# Designing a minibinder against a DUF3889 protein

The surface covered by this minibinder spans a helix, a neighbouring strand and nearby loops of a DUF3889 domain-containing protein from Paenibacillaceae.

Target sequence: MLWICCLSILASTAFARHPEPEPSYAKWGNMAVQETMKRYGFPIIDYLHVGRTYISARKAEEKFKLWLRKPDGKEFGVYVTIRFDPVTDRVETIGFEETNR

Starting binder: MPPLTPEEERELRAIIEEAIDHAPEELRRSGEAKRAVDEVLEAFAEGDDLSPAFEVIHYLAELAGDEESVEAAREAMRRLFEFNNRRRRRLAQ

All structures here are computer models, and every outcome is a prediction drawn from them, not a measurement. Each round makes replacements in the template, the best binder so far, and is judged against it.

## Round 1: glutamate 39 to phenylalanine, arginine 74 to leucine

Problem: How do these hydrophobic replacements in binder helices 3 and 5 fare?

Solution: Predicted affinity falls sharply, with no reliable pose. Glu39 only grazes the target, but Arg74 forms a salt bridge with target Asp46 and a hydrogen bond to the Tyr47 backbone. Leucine's side chain can make neither, which may explain the loss.

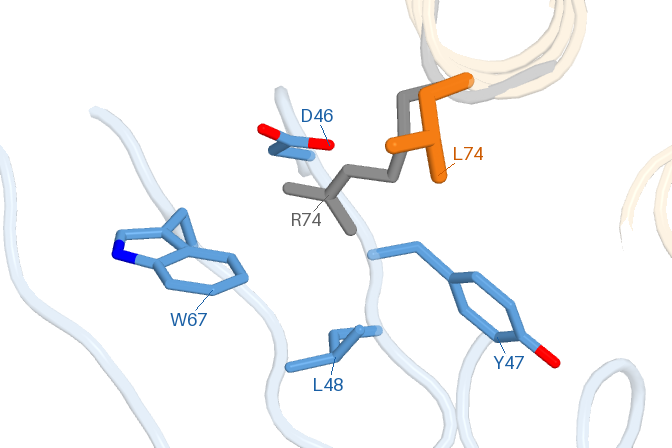
Arginine 74 to leucine, overlaid on the earlier pose near target Asp46 and Tyr47, with the old side chain gray, the new orange and target residues blue. Throughout, dashed lines are the polar contacts of just the one model drawn; the text goes by what most predictions agree on, which may be fewer bonds.

## Round 2: arginine 35 to lysine, glutamate 55 to tyrosine

Problem: What follows from these replacements in helices 3 and 4?

Solution: Predicted affinity rises, and both enter the template. Position 35 has no stable contact either way. Glu55 touches target Met1 and Ala26 and hydrogen-bonds to Ser24, whereas tyrosine only brushes Ala26 in a shifted pose. These contacts do not explain the gain.

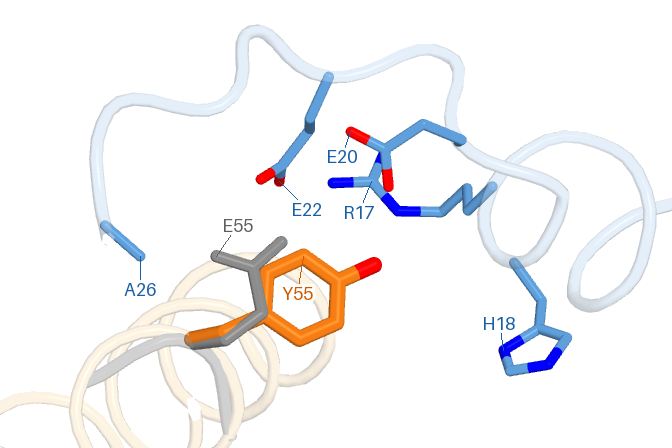
Glutamate 55 to tyrosine near target Glu22 and Ala26, with the old binder overlaid on the new pose.

## Round 3: phenylalanine 81 to leucine

Problem: What does a smaller hydrophobic residue do in helix 5?

Solution: It raises predicted affinity and is kept. Leucine retains contact with target Ile44, Asp46 and Tyr47 but leaves Val33 and Ile45. As the pose shifts, binder His58 gains packing against target Pro23 and Ala26 and switches its hydrogen bond from Tyr25 to Tyr47, while binder Arg74 loses its backbone bond. Less bulk may let the binder settle better.

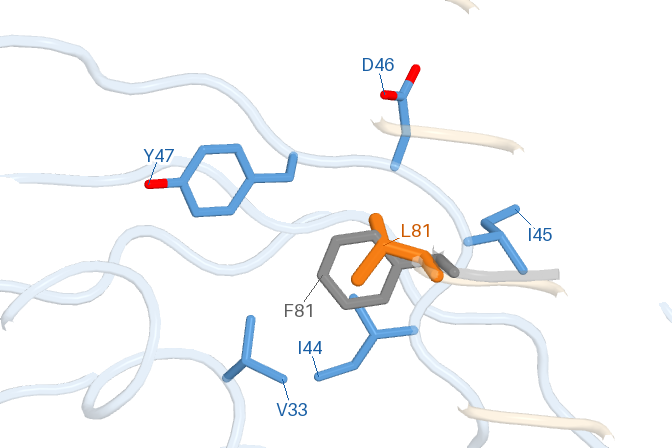
Phenylalanine 81 to leucine beside target Val33, Ile44 and Tyr47.

## Round 4: alanine 36 to proline, glutamate 62 to methionine

Problem: How does the binder respond in helices 3 and 4?

Solution: Predicted affinity drops steeply. Pro36 meets target Trp3, but proline can distort a helix. Methionine removes a like-charge encounter with target Glu22, yet gives up Glu62's hydrogen bond to Tyr25. The binder shifts and loses its bonds to target Asn30.

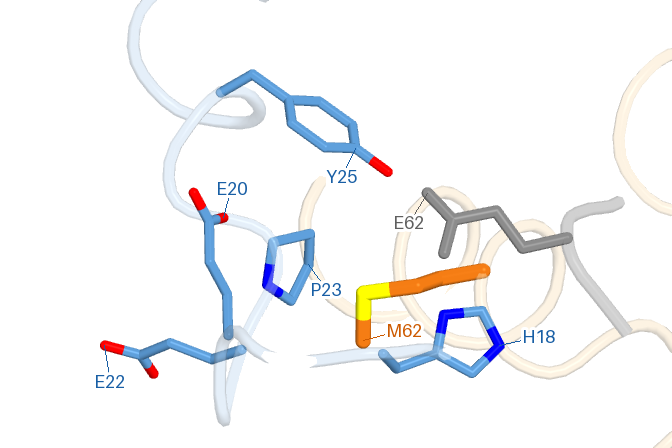
Glutamate 62 to methionine near target Glu22 and Tyr25.

## Round 5: arginine 78 to asparagine, asparagine 85 to valine

Problem: What happens when helix 5 takes both replacements?

Solution: There is a large fall in predicted affinity and no dependable pose. Arg78 pairs with target Asp46, and Asn85 hydrogen-bonds to the target's Ile44 backbone. Asparagine lacks the charge and valine the polar group, so either could be responsible.

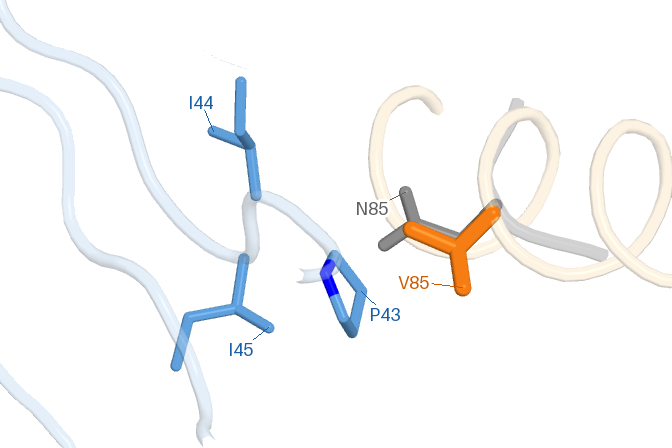
Asparagine 85 to valine, overlaid on the earlier pose near target Pro43 and Ile44.

## Round 6: leucine 27 to tyrosine, glutamate 39 to methionine

Problem: What comes of these replacements in helices 2 and 3?

Solution: Predicted affinity falls a long way. Leu27 skims target Ala11, and Glu39 now lies against Leu2 and Trp3, hydrogen-bonding to the latter's backbone. Neither new residue holds a contact, and binder His58 loses its gains from round 3.

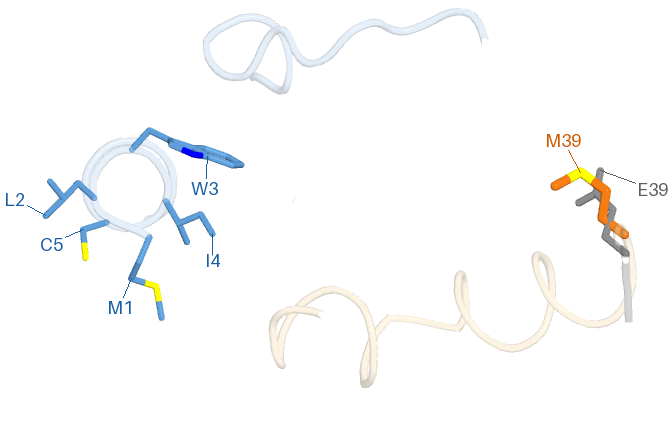
Glutamate 39 to methionine near target Leu2 and Trp3.

## Round 7: phenylalanine 54 to tyrosine

Problem: What difference does one hydroxyl make in helix 4?

Solution: Predicted affinity plunges, and the pose becomes uncertain. Phe54 nestles among target Ala26, Gly29, Asn30, Val33 and Tyr47. This snug, largely nonpolar site probably offers a hydroxyl neither room nor a partner.

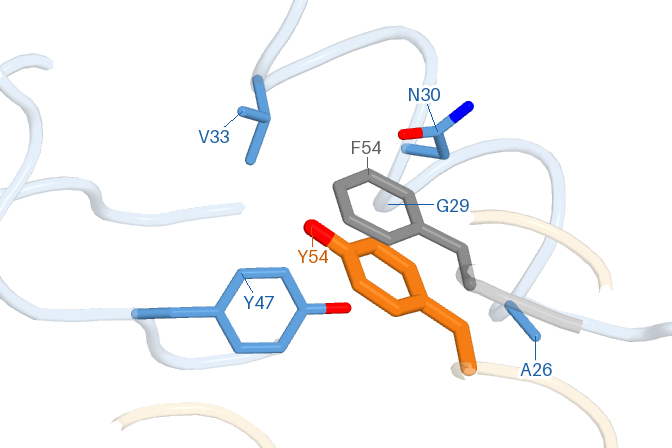
Phenylalanine 54 to tyrosine among target Ala26, Gly29, Val33 and Tyr47.

## Round 8: leucine 50 to isoleucine, tyrosine 59 to asparagine

Problem: How do these replacements in a loop and helix 4 fare?

Solution: Predicted affinity is much lower. Leu50's backbone hydrogen bond to target Asn30 disappears, perhaps because isoleucine's branching reshapes the loop. Tyr59 rests on target Ala11, whereas asparagine only grazes Ser24. In the shifted pose, binder Tyr55 and His58 both leave target Pro23.

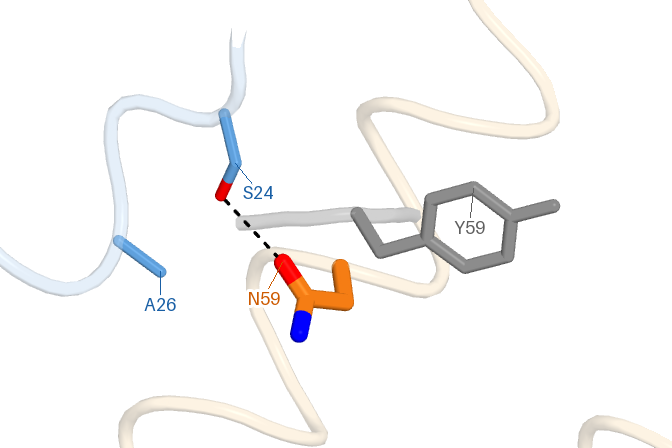
Tyrosine 59 to asparagine near target Ser24 and Ala26, with the old binder overlaid on the new pose.

## Round 9: glutamate 39 to methionine, arginine 74 to leucine

Problem: What do these two replacements do in combination?

Solution: Predicted affinity falls heavily, and no convincing pose emerges. The new side chains can reproduce neither Glu39's hydrogen bond to target Trp3 nor Arg74's salt bridge to Asp46. Either loss could matter.

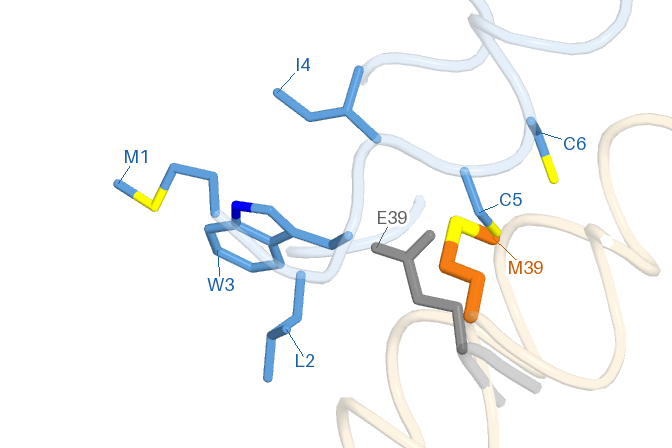
Glutamate 39 to methionine, overlaid on the earlier pose near target Leu2 and Trp3.

## Round 10: glutamate 39 to arginine, tyrosine 59 to arginine

Problem: What does added positive charge do in helices 3 and 4?

Solution: Predicted affinity falls. Arg39 loses touch with target Leu2 and Trp3, and Arg59 trades packing on Ala11 for a glancing contact with Leu7. This hydrophobic stretch may suit charged newcomers poorly. The pose also shifts, separating binder Arg74 from target Asp46.

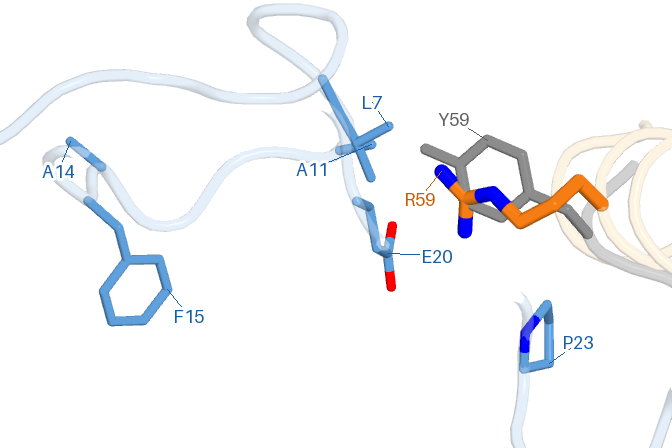
Tyrosine 59 to arginine near target Leu7 and Ala11.

## Round 11: glutamate 62 to tyrosine

Problem: How does an aromatic ring fare at this helix 4 position?

Solution: It lowers predicted affinity greatly. Tyrosine lies against target His18 and Glu20 but, like methionine earlier, lacks the hydrogen bond to Tyr25. That bond seems to outweigh any repulsion from target Glu22.

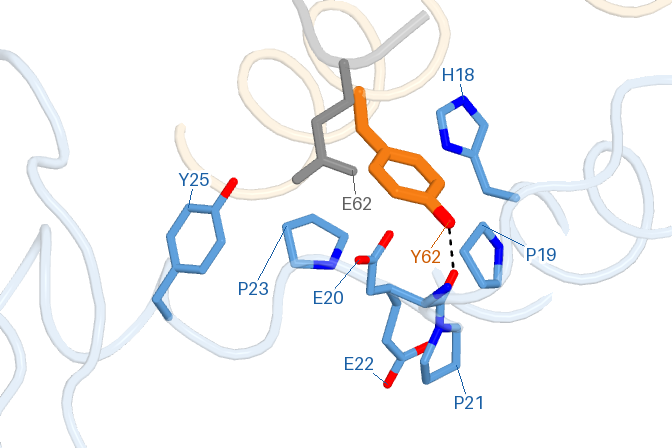
Glutamate 62 to tyrosine near target His18, Glu20 and Tyr25.

## Round 12: tyrosine 55 to tryptophan, arginine 88 to leucine

Problem: What follows from these replacements in helices 4 and 5?

Solution: A steep fall in predicted affinity follows. Tyr55 now sits against target Pro23 and Ala26, and tryptophan adds Trp3, Ile4, Leu7 and Pro21. Leu88 touches target Met37 as arginine does. Binder His58, however, loses target Pro23, Ala26 and Tyr47, possibly crowded out by the larger ring.

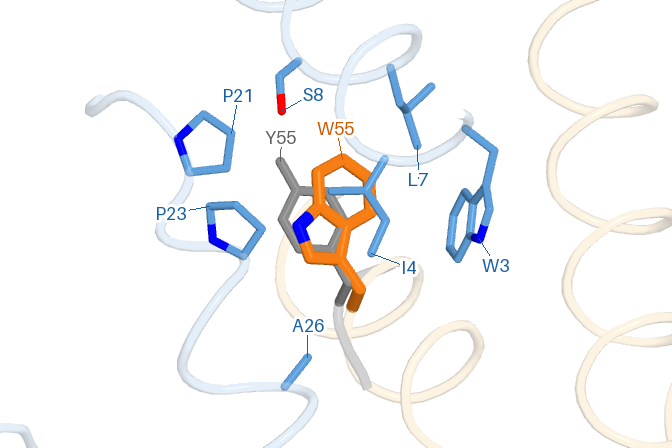
Tyrosine 55 to tryptophan among target Trp3, Leu7, Pro23 and Ala26.

## Round 13: tyrosine 55 to phenylalanine, valine 56 to phenylalanine

Problem: How do adjacent phenylalanines behave in helix 4?

Solution: Predicted affinity drops sharply. Phe55 keeps target Pro23 and Ala26 and adds Ile4, while position 56 still has no lasting contact. Binder His58 leaves target Pro23, but the contacts hardly explain so large a fall.

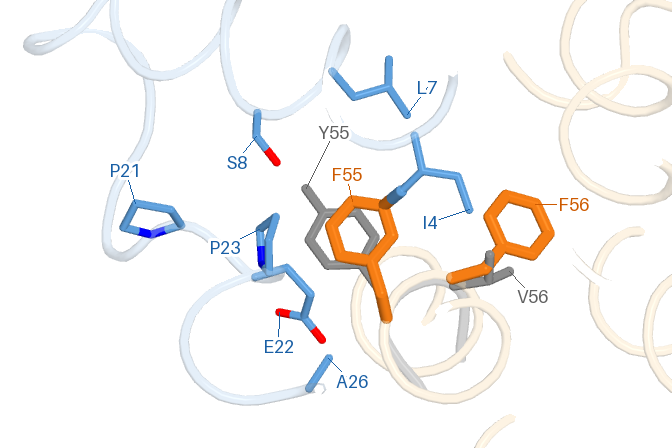
Tyrosine 55 to phenylalanine and valine 56 to phenylalanine near target Ile4, Pro23 and Ala26.

## Round 14: valine 56 to proline

Problem: What does proline do within helix 4?

Solution: Predicted affinity tumbles, with no trustworthy pose. Val56 has no stable target contact, so the cause is probably structural. Proline lacks a backbone amide hydrogen and may kink the helix carrying binder Phe54 and His58.

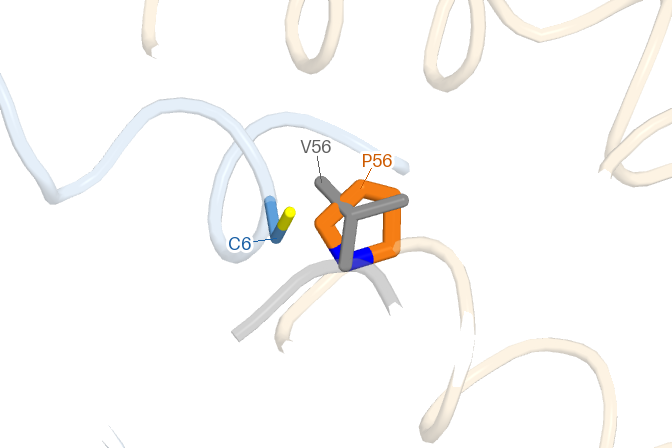
Valine 56 to proline, overlaid on the earlier pose near target Cys6.

## Round 15: leucine 50 to phenylalanine, arginine 74 to glutamate

Problem: What happens with a larger loop residue and a reversed charge in helix 5?

Solution: Predicted affinity falls far, leaving the pose unresolved. Glutamate would face target Asp46 with a like charge where Arg74 forms a salt bridge. Phenylalanine may also disturb the loop beside target Asn30.

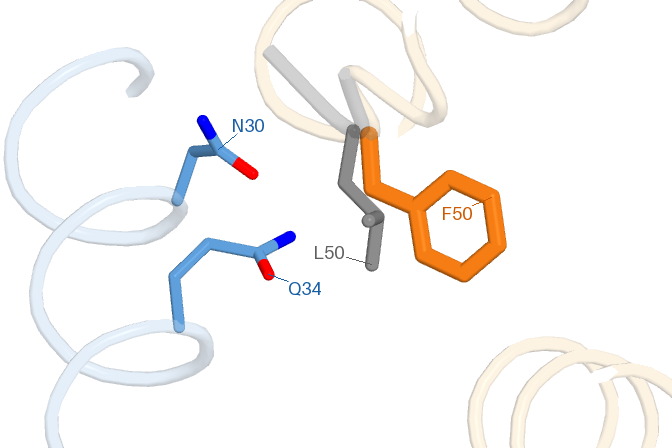
Leucine 50 to phenylalanine, overlaid on the earlier pose near target Asn30 and Gln34.

## Round 16: leucine 50 to alanine, arginine 74 to lysine

Problem: And with a smaller loop residue and the charge preserved?

Solution: Again predicted affinity falls greatly, without a reliable pose. Lysine may not match arginine's reach toward target Asp46 and Leu48, or alanine may support the loop poorly. The pairing leaves the cause open.

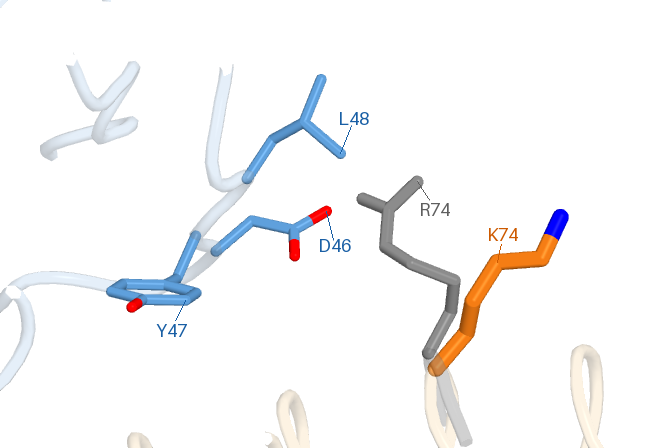
Arginine 74 to lysine, overlaid on the earlier pose near target Asp46 and Leu48.

## Round 17: serine 51 to asparagine, asparagine 84 to methionine

Problem: What comes of these replacements in helices 4 and 5?

Solution: Predicted affinity rises, and both are kept. Ser51 touches target Trp3, whereas asparagine lies against Lys27 and hydrogen-bonds to Asn30. Asn84 only brushes target Met37, while methionine packs against it and Val33, a good hydrophobic match. The pose shifts, and binder Asp49 and Leu50 release target Asn30. Either replacement may drive the gain.

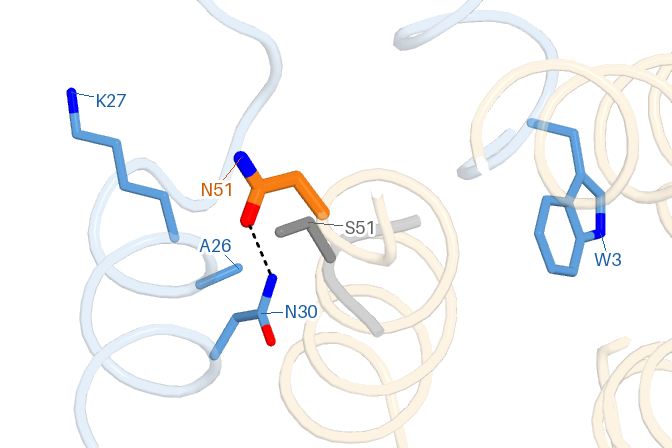
Serine 51 to asparagine near target Lys27 and Asn30.

## The resulting design

The best design comes from round 17 and carries Lys35, Asn51, Tyr55, Leu81 and Met84. Its modelled interface is confident, and its predicted affinity is far above the starting binder's.

Final binder: MPPLTPEEERELRAIIEEAIDHAPEELRRSGEAKKAVDEVLEAFAEGDDLNPAFYVIHYLAELAGDEESVEAAREAMRRLLEFMNRRRRRLAQ

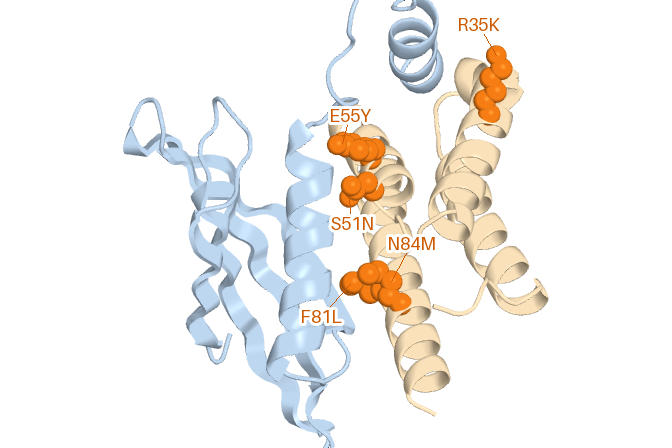
The final complex, with the target pale blue, the binder pale orange and side chains that differ from the start as orange spheres.

## What this target wants

Binder helices 4 and 5 carry most of the interface. In helix 4, the predictions favor phenylalanine at 54 against the target helix, tyrosine at 55 beside target Pro23, and hydrogen-bonding side chains at 51, 58 and 62 for target Asn30, Tyr47 and Tyr25 respectively.

In helix 5, they favor leucine over phenylalanine at 81. The best model also has arginines at 74 and 78 for target Asp46, methionine at 84 against target Val33 and Met37, and asparagine at 85 for the target strand's backbone, though these positions change only in paired replacements.

The predictions argue against a hydroxyl at 54, proline within helix 4 and tyrosine at 62. Every pair that replaces binder Glu39, Leu50 or Arg74 also loses ground. Extra contacts alone do not ensure higher predicted affinity, especially when binder His58 loses its own.